# Designing a minibinder against CyaY

The surface covered by this binder lay on the iron-sulfur cluster assembly protein CyaY from Buchnera aphidicola. It consisted of β-strands bearing both hydrophobic and polar side chains, bordered by loops rich in histidine, asparagine and lysine. The 93-residue binder rested its third and fourth helices against it.

Target sequence: MKKNNSNPLKINEYHTLVNKLFLLIEENIDKNQEKCDIDCELHHNMLIINLNNTNQVIINKQESLKQIWLATKKNGYHFEYINKQWICNRTKKDFWNVLQESCVYQTNKCIQFLKNIY

Starting binder sequence: DKEKFRKALKDLEEVASEILKKIKDKEKKKERKKEVNKLFELLYKKLGKNKKMLKIIRALSDVLRGMSENDDDPEDILDFLLSLNSEVRKEEQ

Predicted complex (target, then binder):
């Protein structure tokens, strides 16, 4: 009768995917720092993106749920790894689209995130 | 500097208190308040020890206040706040 959370992702796989995601975010920000007033700080459980020194986007690991959470002053989003994409479980938007929208809104279209730099 | 830390923690505490008020279920509110109180006990013990923690605390205050003012789910907002437990535990190493 009870079905447990059936996320098939193993915890090792979750950490590998999240590390790759955070690294790619940092690379995108590094490539845009001269053009945009944007930086980020990686901490143990979260990545904080600073936009024009007045706004933040916080990306948080939720290990027990194998999720990534993104918060801005306007909204919070919960992402699950589905079909090789991080997908918001409420809006069905892709993580990169949400990140792009969150940062573009606050930086006057200065930054463009690319999930595959190759 | 311990004074900047104390002010930042007080500000975050005020944000947490406002978010807790939005929880309608009294028993749930009591449970969440205990979790929040436990977190702040840990944060006050760490007062002034890590400049990175000060930046995190200030960023959380700004973001969580904004989410609360936009009527986001108070339970989600508290879960973001409580994620600080992971950052505090890293410092114990």
């Amino acid at each position: 009768m009870k079905k447990n959370n059936s996320n098939p992702l193993k915890i090792n796989e979750y950490h590998t995917l999240v590390n790759k995601l955070f690294l790619l975010i940092e690379e995108n920000i590094d490539k845009n720092q001269e053009k945009c007033d944007i930086d980020c700080e990686l901490h143990h459980n979260m990545l904080i993106i600073n936009l024009n020194n007045t706004n933040q986007v916080i990306i948080n690991k939720q290990e027990s749920l194998k999720q990534i959470w993104l918060a801005t002053k306007k909204n919070g989003y919960h992402f699950e790894y589905i079909n090789k994409q991080w997908i918001c479980n409420r809006t069905k938007k892709d993580f990169w689209n949400v990140l792009q929208e969150s940062c573009v809104y606050q930086t006057n279209k200065c930054i463009q995130f690319l999930k595959n730099i190759y | 500097d311990k004074e900047k830390f104390r002010k930042a923690l007080k500000d975050l505490e005020e944000v947490a208190s406002e978010i807790l008020k939005k929880i309608k279920d009294k028993e749930k509110k009591k449970e969440r308040k205990k979790e929040v109180n436990k977190l702040f006990e840990l944060l006050y013990k760490k007062l002034g020890k890590n400049k990175k923690m000060l930046k995190i605390i200030r960023a959380l205050s700004d973001v969580l206040r904004g989410m609360s003012e936009n009527d986001d789910d108070p339970e989600d907002i508290l879960d973001f706040l409580l994620s600080l437990n992971s950052e505090v535990r890293k410092e114990e190493q």

All structures and outcomes here were computed, not measured. Each design was made from, and compared with, the best one so far, called the working design. Every change was to the binder.

## Design 1: G66Q

Binder Gly66, in helix 3, only grazed target Lys73. With glutamine there, binding was predicted to be far weaker, and the change was dropped. No reliable bound arrangement emerged, perhaps because the helix passed too close to the target loop to admit a side chain.

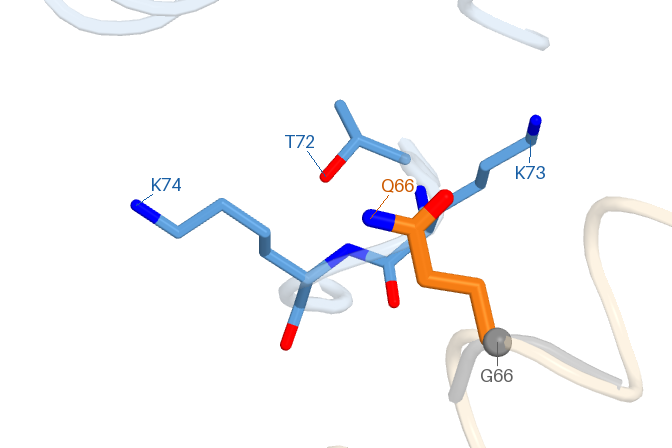
G66Q laid onto the earlier design's pose near Thr72, Lys73 and Lys74, with the old residue gray, the new one orange and the target's residues blue. Each close-up shows one of several predicted models, with close polar atoms joined by dashes; some don't hold up in repeat predictions, and the text doesn't count them.

## Design 2: L60I and D62E

In helix 3, Leu60 lay against target Ile58, while Asp62 brushed target Gln56 and Lys73. The modelled hold was neither tighter nor looser, and neither change was kept. Isoleucine preserved the hydrophobic contact, and the longer glutamate formed a salt bridge with Lys73. Water competes for exposed charges, which may explain the lack of gain.

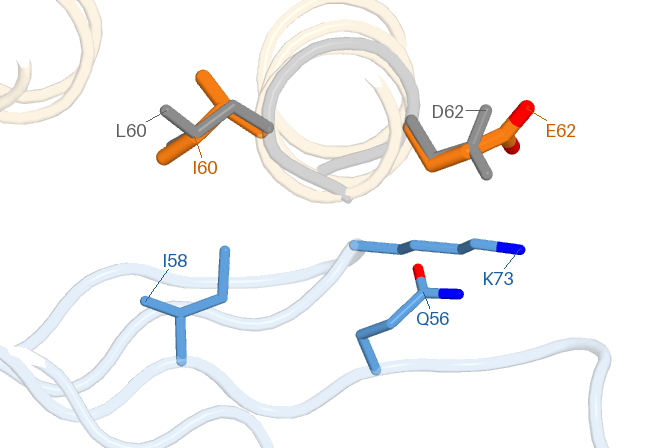
L60I and D62E beside target Gln56, Ile58 and Lys73.

## Design 3: I56L

Ile56, in helix 3, rested on target His43 and Ile48. Leucine improved predicted binding and entered the working design. It kept both contacts and added target Met46, while binder Lys52 gained a hydrogen bond to the backbone of target Leu42. Leucine branches farther from the backbone than isoleucine and probably fitted this hydrophobic patch better.

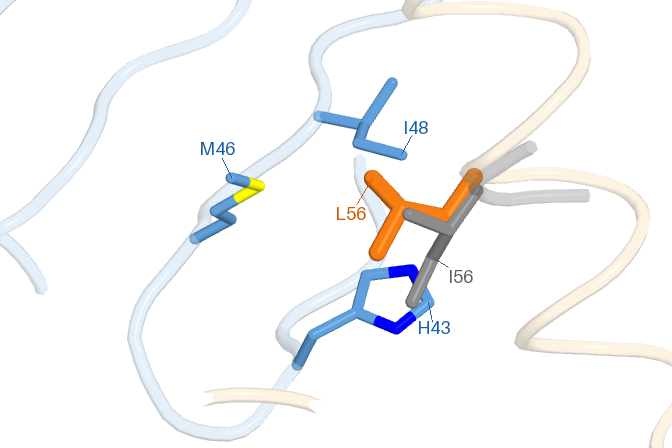
I56L with target His43, Met46 and Ile48.

## Design 4: L60R and M67L

Leu60 covered target Ile58. Farther along helix 3, Met67 touched target Ala71 and Asn75 and shared a backbone hydrogen bond with Lys73. The two changes were computed to diminish binding greatly and were discarded. The binder found no dependable placement. Burying a charge against Ile58 could have been costly, as could losing methionine's flexibility, but the effects were not separated.

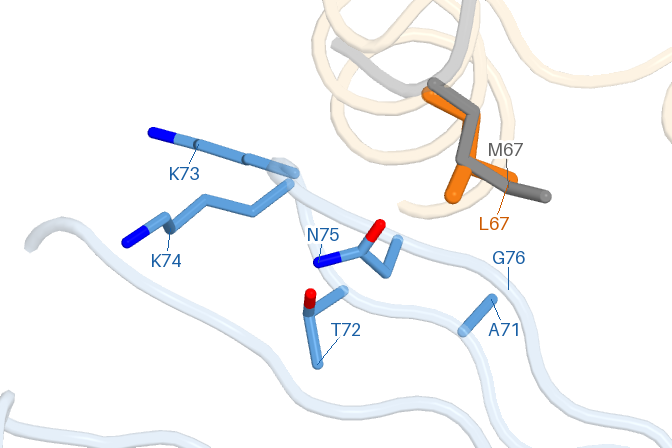
M67L laid onto the earlier design's pose beside target Ala71 through Gly76.

## Design 5: L60P

This time Leu60, the partner of target Ile58, was changed alone. Predicted binding was far looser, so leucine stayed. Again the complex could not be modelled with confidence. Proline lacks the amide hydrogen that a helix needs, and it probably distorted helix 3.

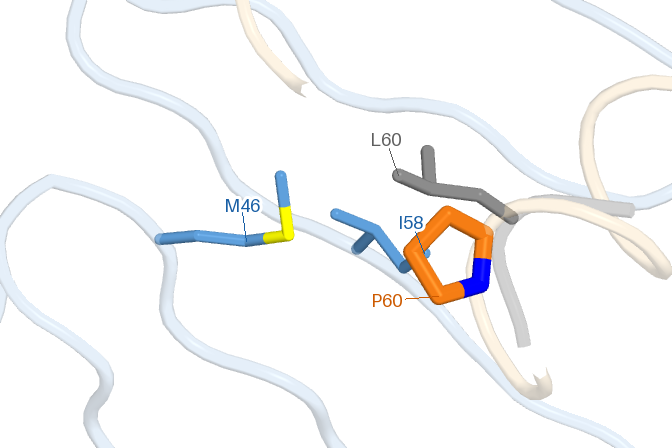
L60P near target Met46 and Ile58.

## Design 6: E87N

Glu87, in helix 4, nestled against the target from His43 to Met46, hydrogen bonding to the backbone of His44, Asn45 and Met46. Asparagine loosened the modelled hold and was not retained. It reached only His43, with one backbone hydrogen bond. A shorter, neutral side chain apparently could not replace a carboxylate, which can accept bonds from several backbone amides at once.

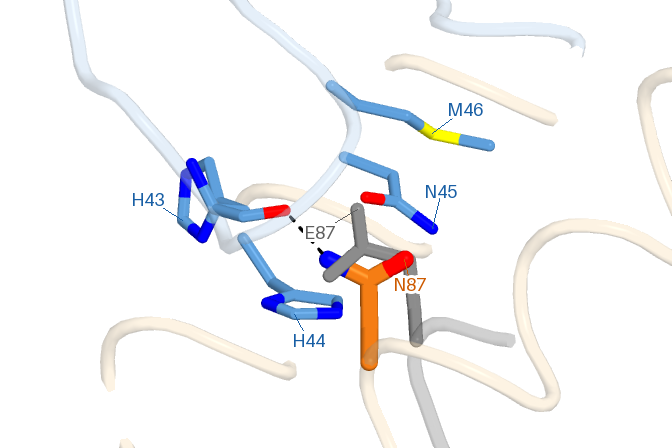
E87N at target His43, His44, Asn45 and Met46.

## Design 7: K55R

Lys55, in helix 3, formed a salt bridge with target Glu41. With arginine, predicted binding got better, and the change joined the working design. The salt bridge remained and no new partner appeared. Arginine's flat guanidinium group may have paired more favorably with the carboxylate, although the contacts alone did not explain the gain.

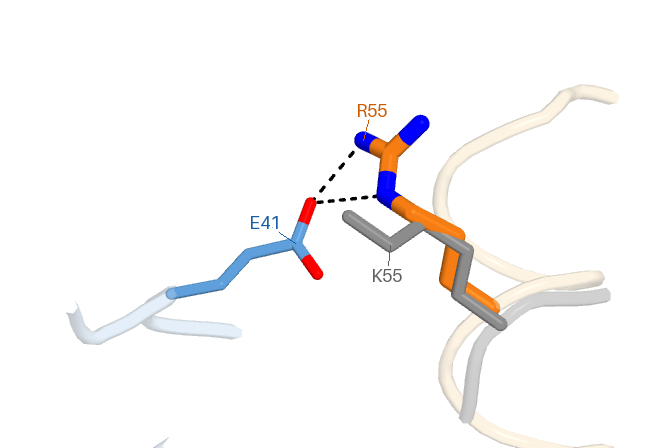
K55R opposite target Glu41.

## Design 8: A59R

Ala59, in helix 3, sat against target Ile48 and Gln56. Arginine was predicted to weaken binding sharply and was set aside. It kept those neighbors and even added a salt bridge to target Glu41 and a hydrogen bond to Asn50. However, binder Lys52 lost touch with target Glu41, and binder Leu60 with target Met46. Its bulk probably disturbed a close fit that alanine allowed.

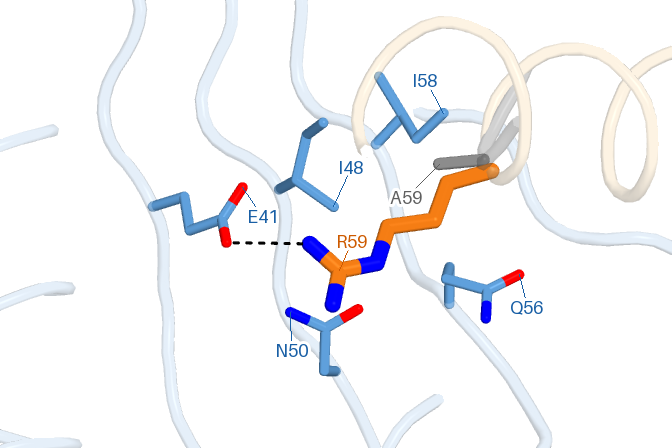
A59R among target Glu41, Ile48, Asn50, Gln56 and Ile58.

## Design 9: K52Y

Lys52, in helix 3, lay along target Glu41 and His43 and hydrogen bonded to the Leu42 backbone. The tyrosine design was computed to bind far more loosely, so lysine stayed. The ring touched only His43, and binder Ala59 and Val63 each lost a contact. This site seemed to need a flexible, positively charged hydrogen bond donor.

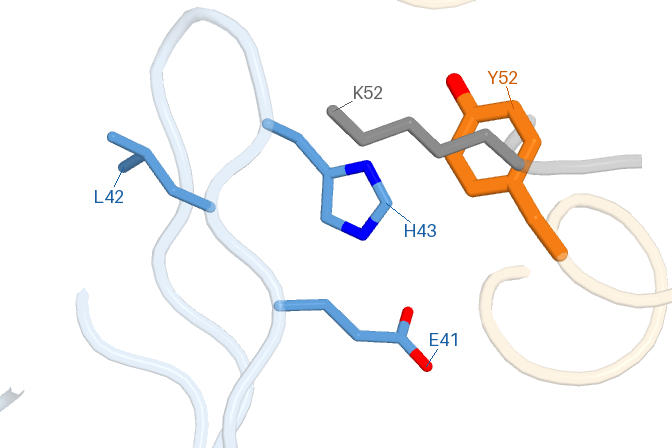
K52Y beside target Glu41, Leu42 and His43.

## Design 10: K52I and L56F

Lys52 engaged target Glu41 through His43, and Leu56, one turn away, covered target His43, Met46 and Ile48. The predicted hold became much looser, and both changes were dropped. Isoleucine made no lasting target contact, and phenylalanine kept Met46 and Ile48 but lost His43. Design 9 suggested that losing the lysine might suffice, leaving phenylalanine's own effect uncertain.

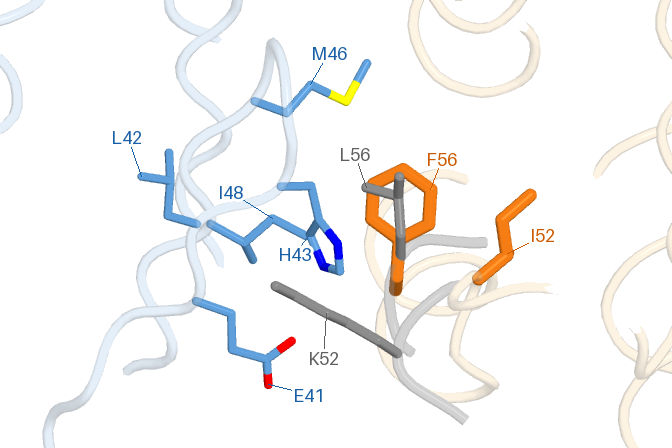
K52I and L56F facing target Glu41, Leu42, His43, Met46 and Ile48.

## Design 11: E41D and D72A

The binder's own Glu41, in helix 2, had no regular contact with the target, and its loop residue Asp72 skimmed target Lys74, Asn75 and Gly76. Predicted binding improved, and both changes entered the working design. Asp41 remained out of contact, and Ala72 only grazed Lys74 and Asn75. Elsewhere, binder Ser83 gained a hydrogen bond to target Gln62, while binder Phe80 left target Ile58 and Asn60. These shifts offered no clear explanation, and neither change could be credited alone.

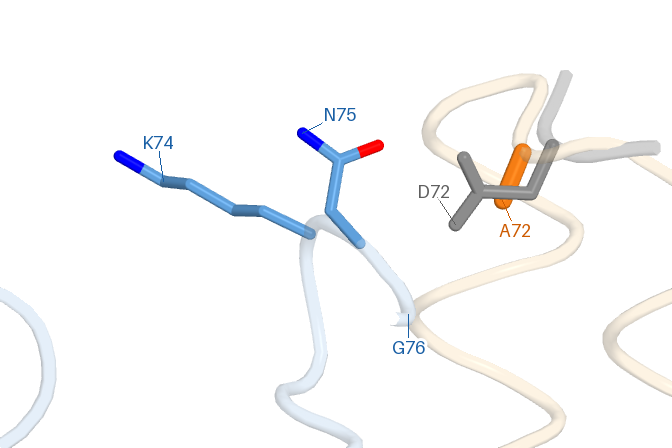
D72A near target Lys74, Asn75 and Gly76.

## Design 12: K52R

Lys52 still touched target Glu41 and His43 and bonded to the Leu42 backbone. Arginine had no evident effect on modelled binding and was not adopted. It kept the backbone bond and formed a salt bridge with Glu41, but left His43. Unlike tyrosine and isoleucine, it preserved a long, charged donor, which probably made it an adequate substitute.

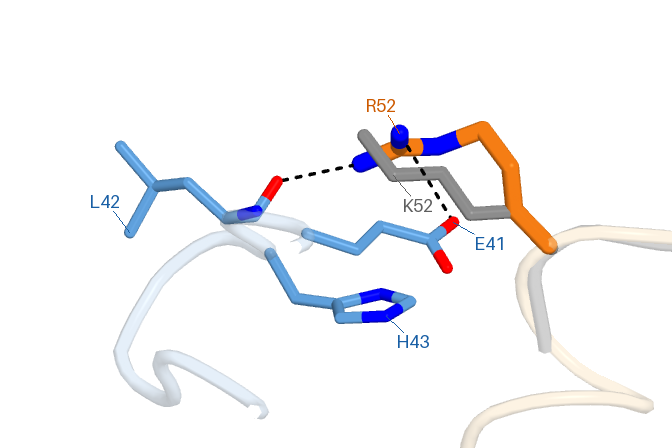
K52R beside target Glu41, Leu42 and His43.

## Design 13: G48V

Gly48 occupied a binder loop and made no persistent contact with the target. The valine design was indistinguishable from the working design in predicted binding, so glycine stayed. Valine also lay clear of the target, and the loop apparently tolerated it.

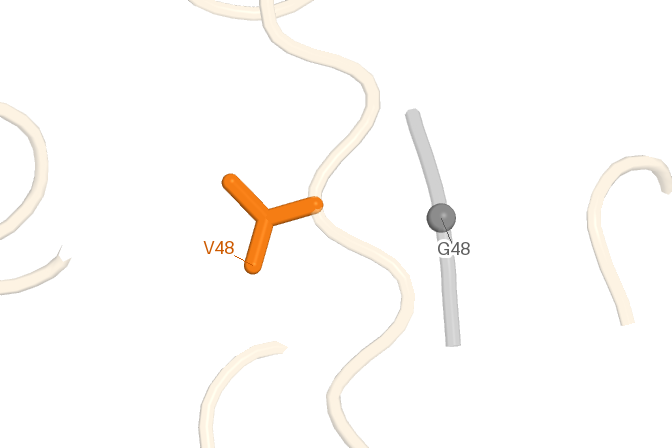
G48V, with no target residue close enough to be drawn.

## Design 14: K52R and S83A

Lys52 met target Glu41 through His43, and Ser83, in helix 4, hydrogen bonded to target Asn60 and Gln62. The computed hold was about the same, and neither change was kept. Arg52 behaved as in design 12, while Ala83 merely brushed target Met46 and Asn60. Since K52R alone had been neutral, the serine's hydrogen bonds seemed to contribute little.

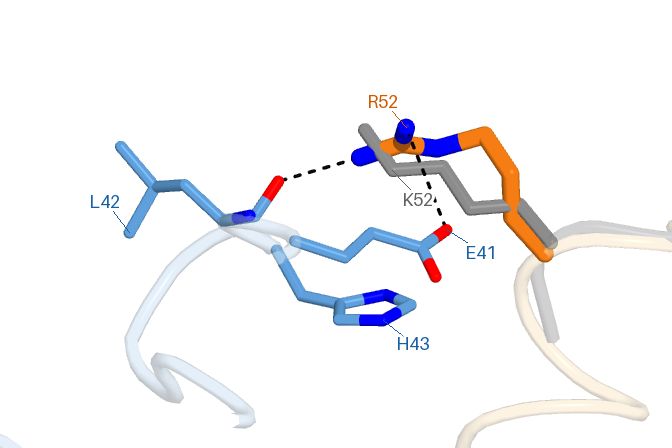
K52R from the paired design, with target Glu41, Leu42 and His43.

## Design 15: E35L and D62N

Glu35, in helix 2, lay away from the interface, and Asp62 lightly touched target Gln56 and Lys73. Predicted binding stayed where it was, as did the working design. Leu35 found no partner, while Asn62 hydrogen bonded to target Gln56, Lys73 and the Thr54 backbone. As in design 2, new polar contacts here may only have replaced bonds to water.

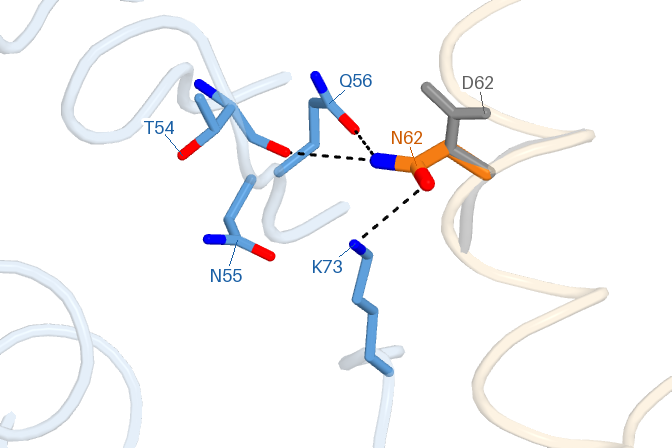
D62N near target Thr54, Asn55, Gln56 and Lys73.

## Design 16: L84F and E87R

In helix 4, Leu84 grazed target Met46, and Glu87 gripped the target backbone from His44 to Met46. These changes were predicted to diminish binding greatly and were discarded. Phe84 made no stable contact, and Arg87 only leaned on His44. Arginine cannot accept hydrogen bonds from backbone amides, so the result agreed with design 6, though phenylalanine may have contributed.

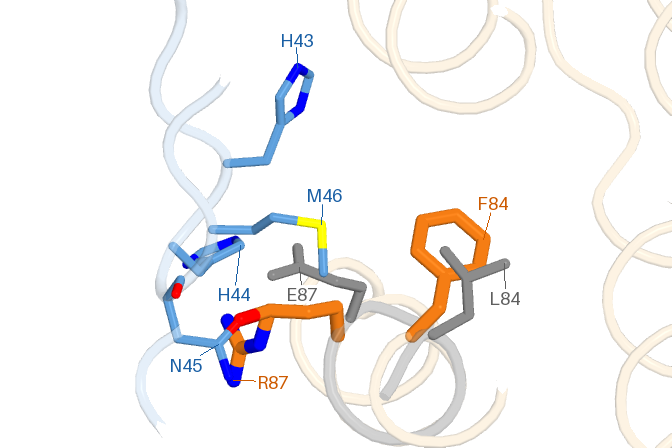
L84F and E87R at target His43, His44, Asn45 and Met46.

## Design 17: L56R and D79S

Leu56 covered target His43, Met46 and Ile48, and Asp79, in helix 4, rested on target Trp69. Modelled binding was far looser, and neither change was retained. Ser79 still touched Trp69. Arg56 hydrogen bonded to His43 and kept Met46 but lost Ile48, while binder Lys52 and Leu60 also lost contacts. A charge in the hydrophobic patch was the likelier cause, although it was not tested alone.

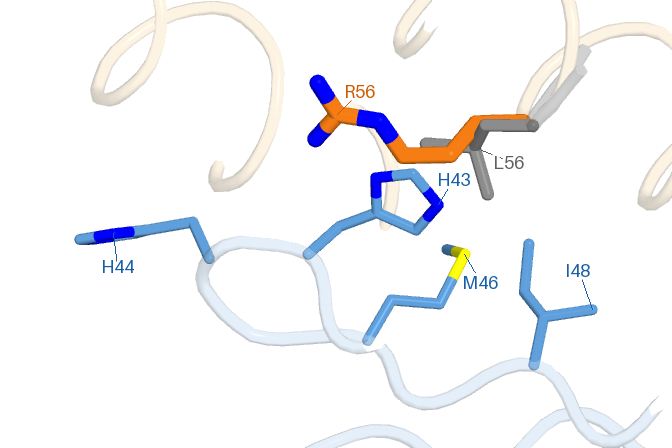
L56R near target His43, His44, Met46 and Ile48.

## The final design

The best overall was design 11, which carried E41D, K55R, I56L and D72A. It was predicted to bind far better than the starting design, with a confidently modelled interface.

Final binder sequence: DKEKFRKALKDLEEVASEILKKIKDKEKKKERKKEVNKLFDLLYKKLGKNKKMLRLIRALSDVLRGMSENDADPEDILDFLLSLNSEVRKEEQ

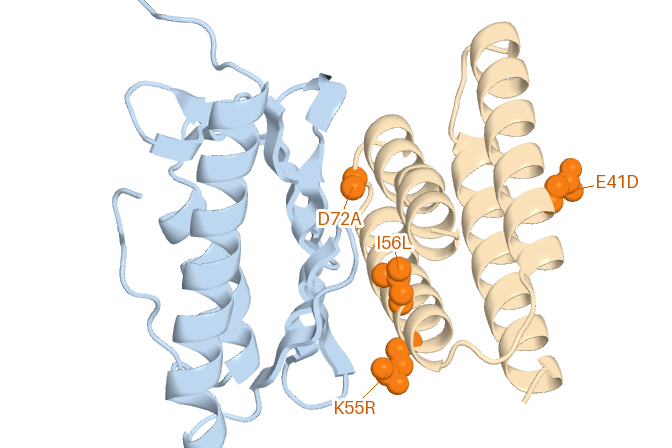
The final complex, with the target pale blue, the binder pale orange and the side chains that differ from the start as orange spheres.

## What the target wanted from a binder

The predictions favored a close hydrophobic fit over target Met46, Ile48 and Ile58, with leucine at binder position 56, a small residue at 59 and leucine or isoleucine at 60. Binder Val63 and Phe80, never varied, extended this cover toward target Trp69 and Ala71. Near the target's Lys73 loop, glycine was favored over glutamine at binder position 66.

Around this center, the favored polar groups were lysine or arginine at binder position 52 for the target's Leu42 backbone, arginine at 55 for target Glu41, and glutamate at 87 for the target backbone from His44 to Met46. Added polar contacts from binder position 62 brought no apparent benefit, and the hydrogen bonds from 83 seemed dispensable.

The predictions argued against enlarging binder positions 59 and 66, placing proline within helix 3, or giving up the positive charge at 52 or the carboxylate at 87. Less certainly, because the evidence came from paired changes, they disfavored arginine at 56 or 60.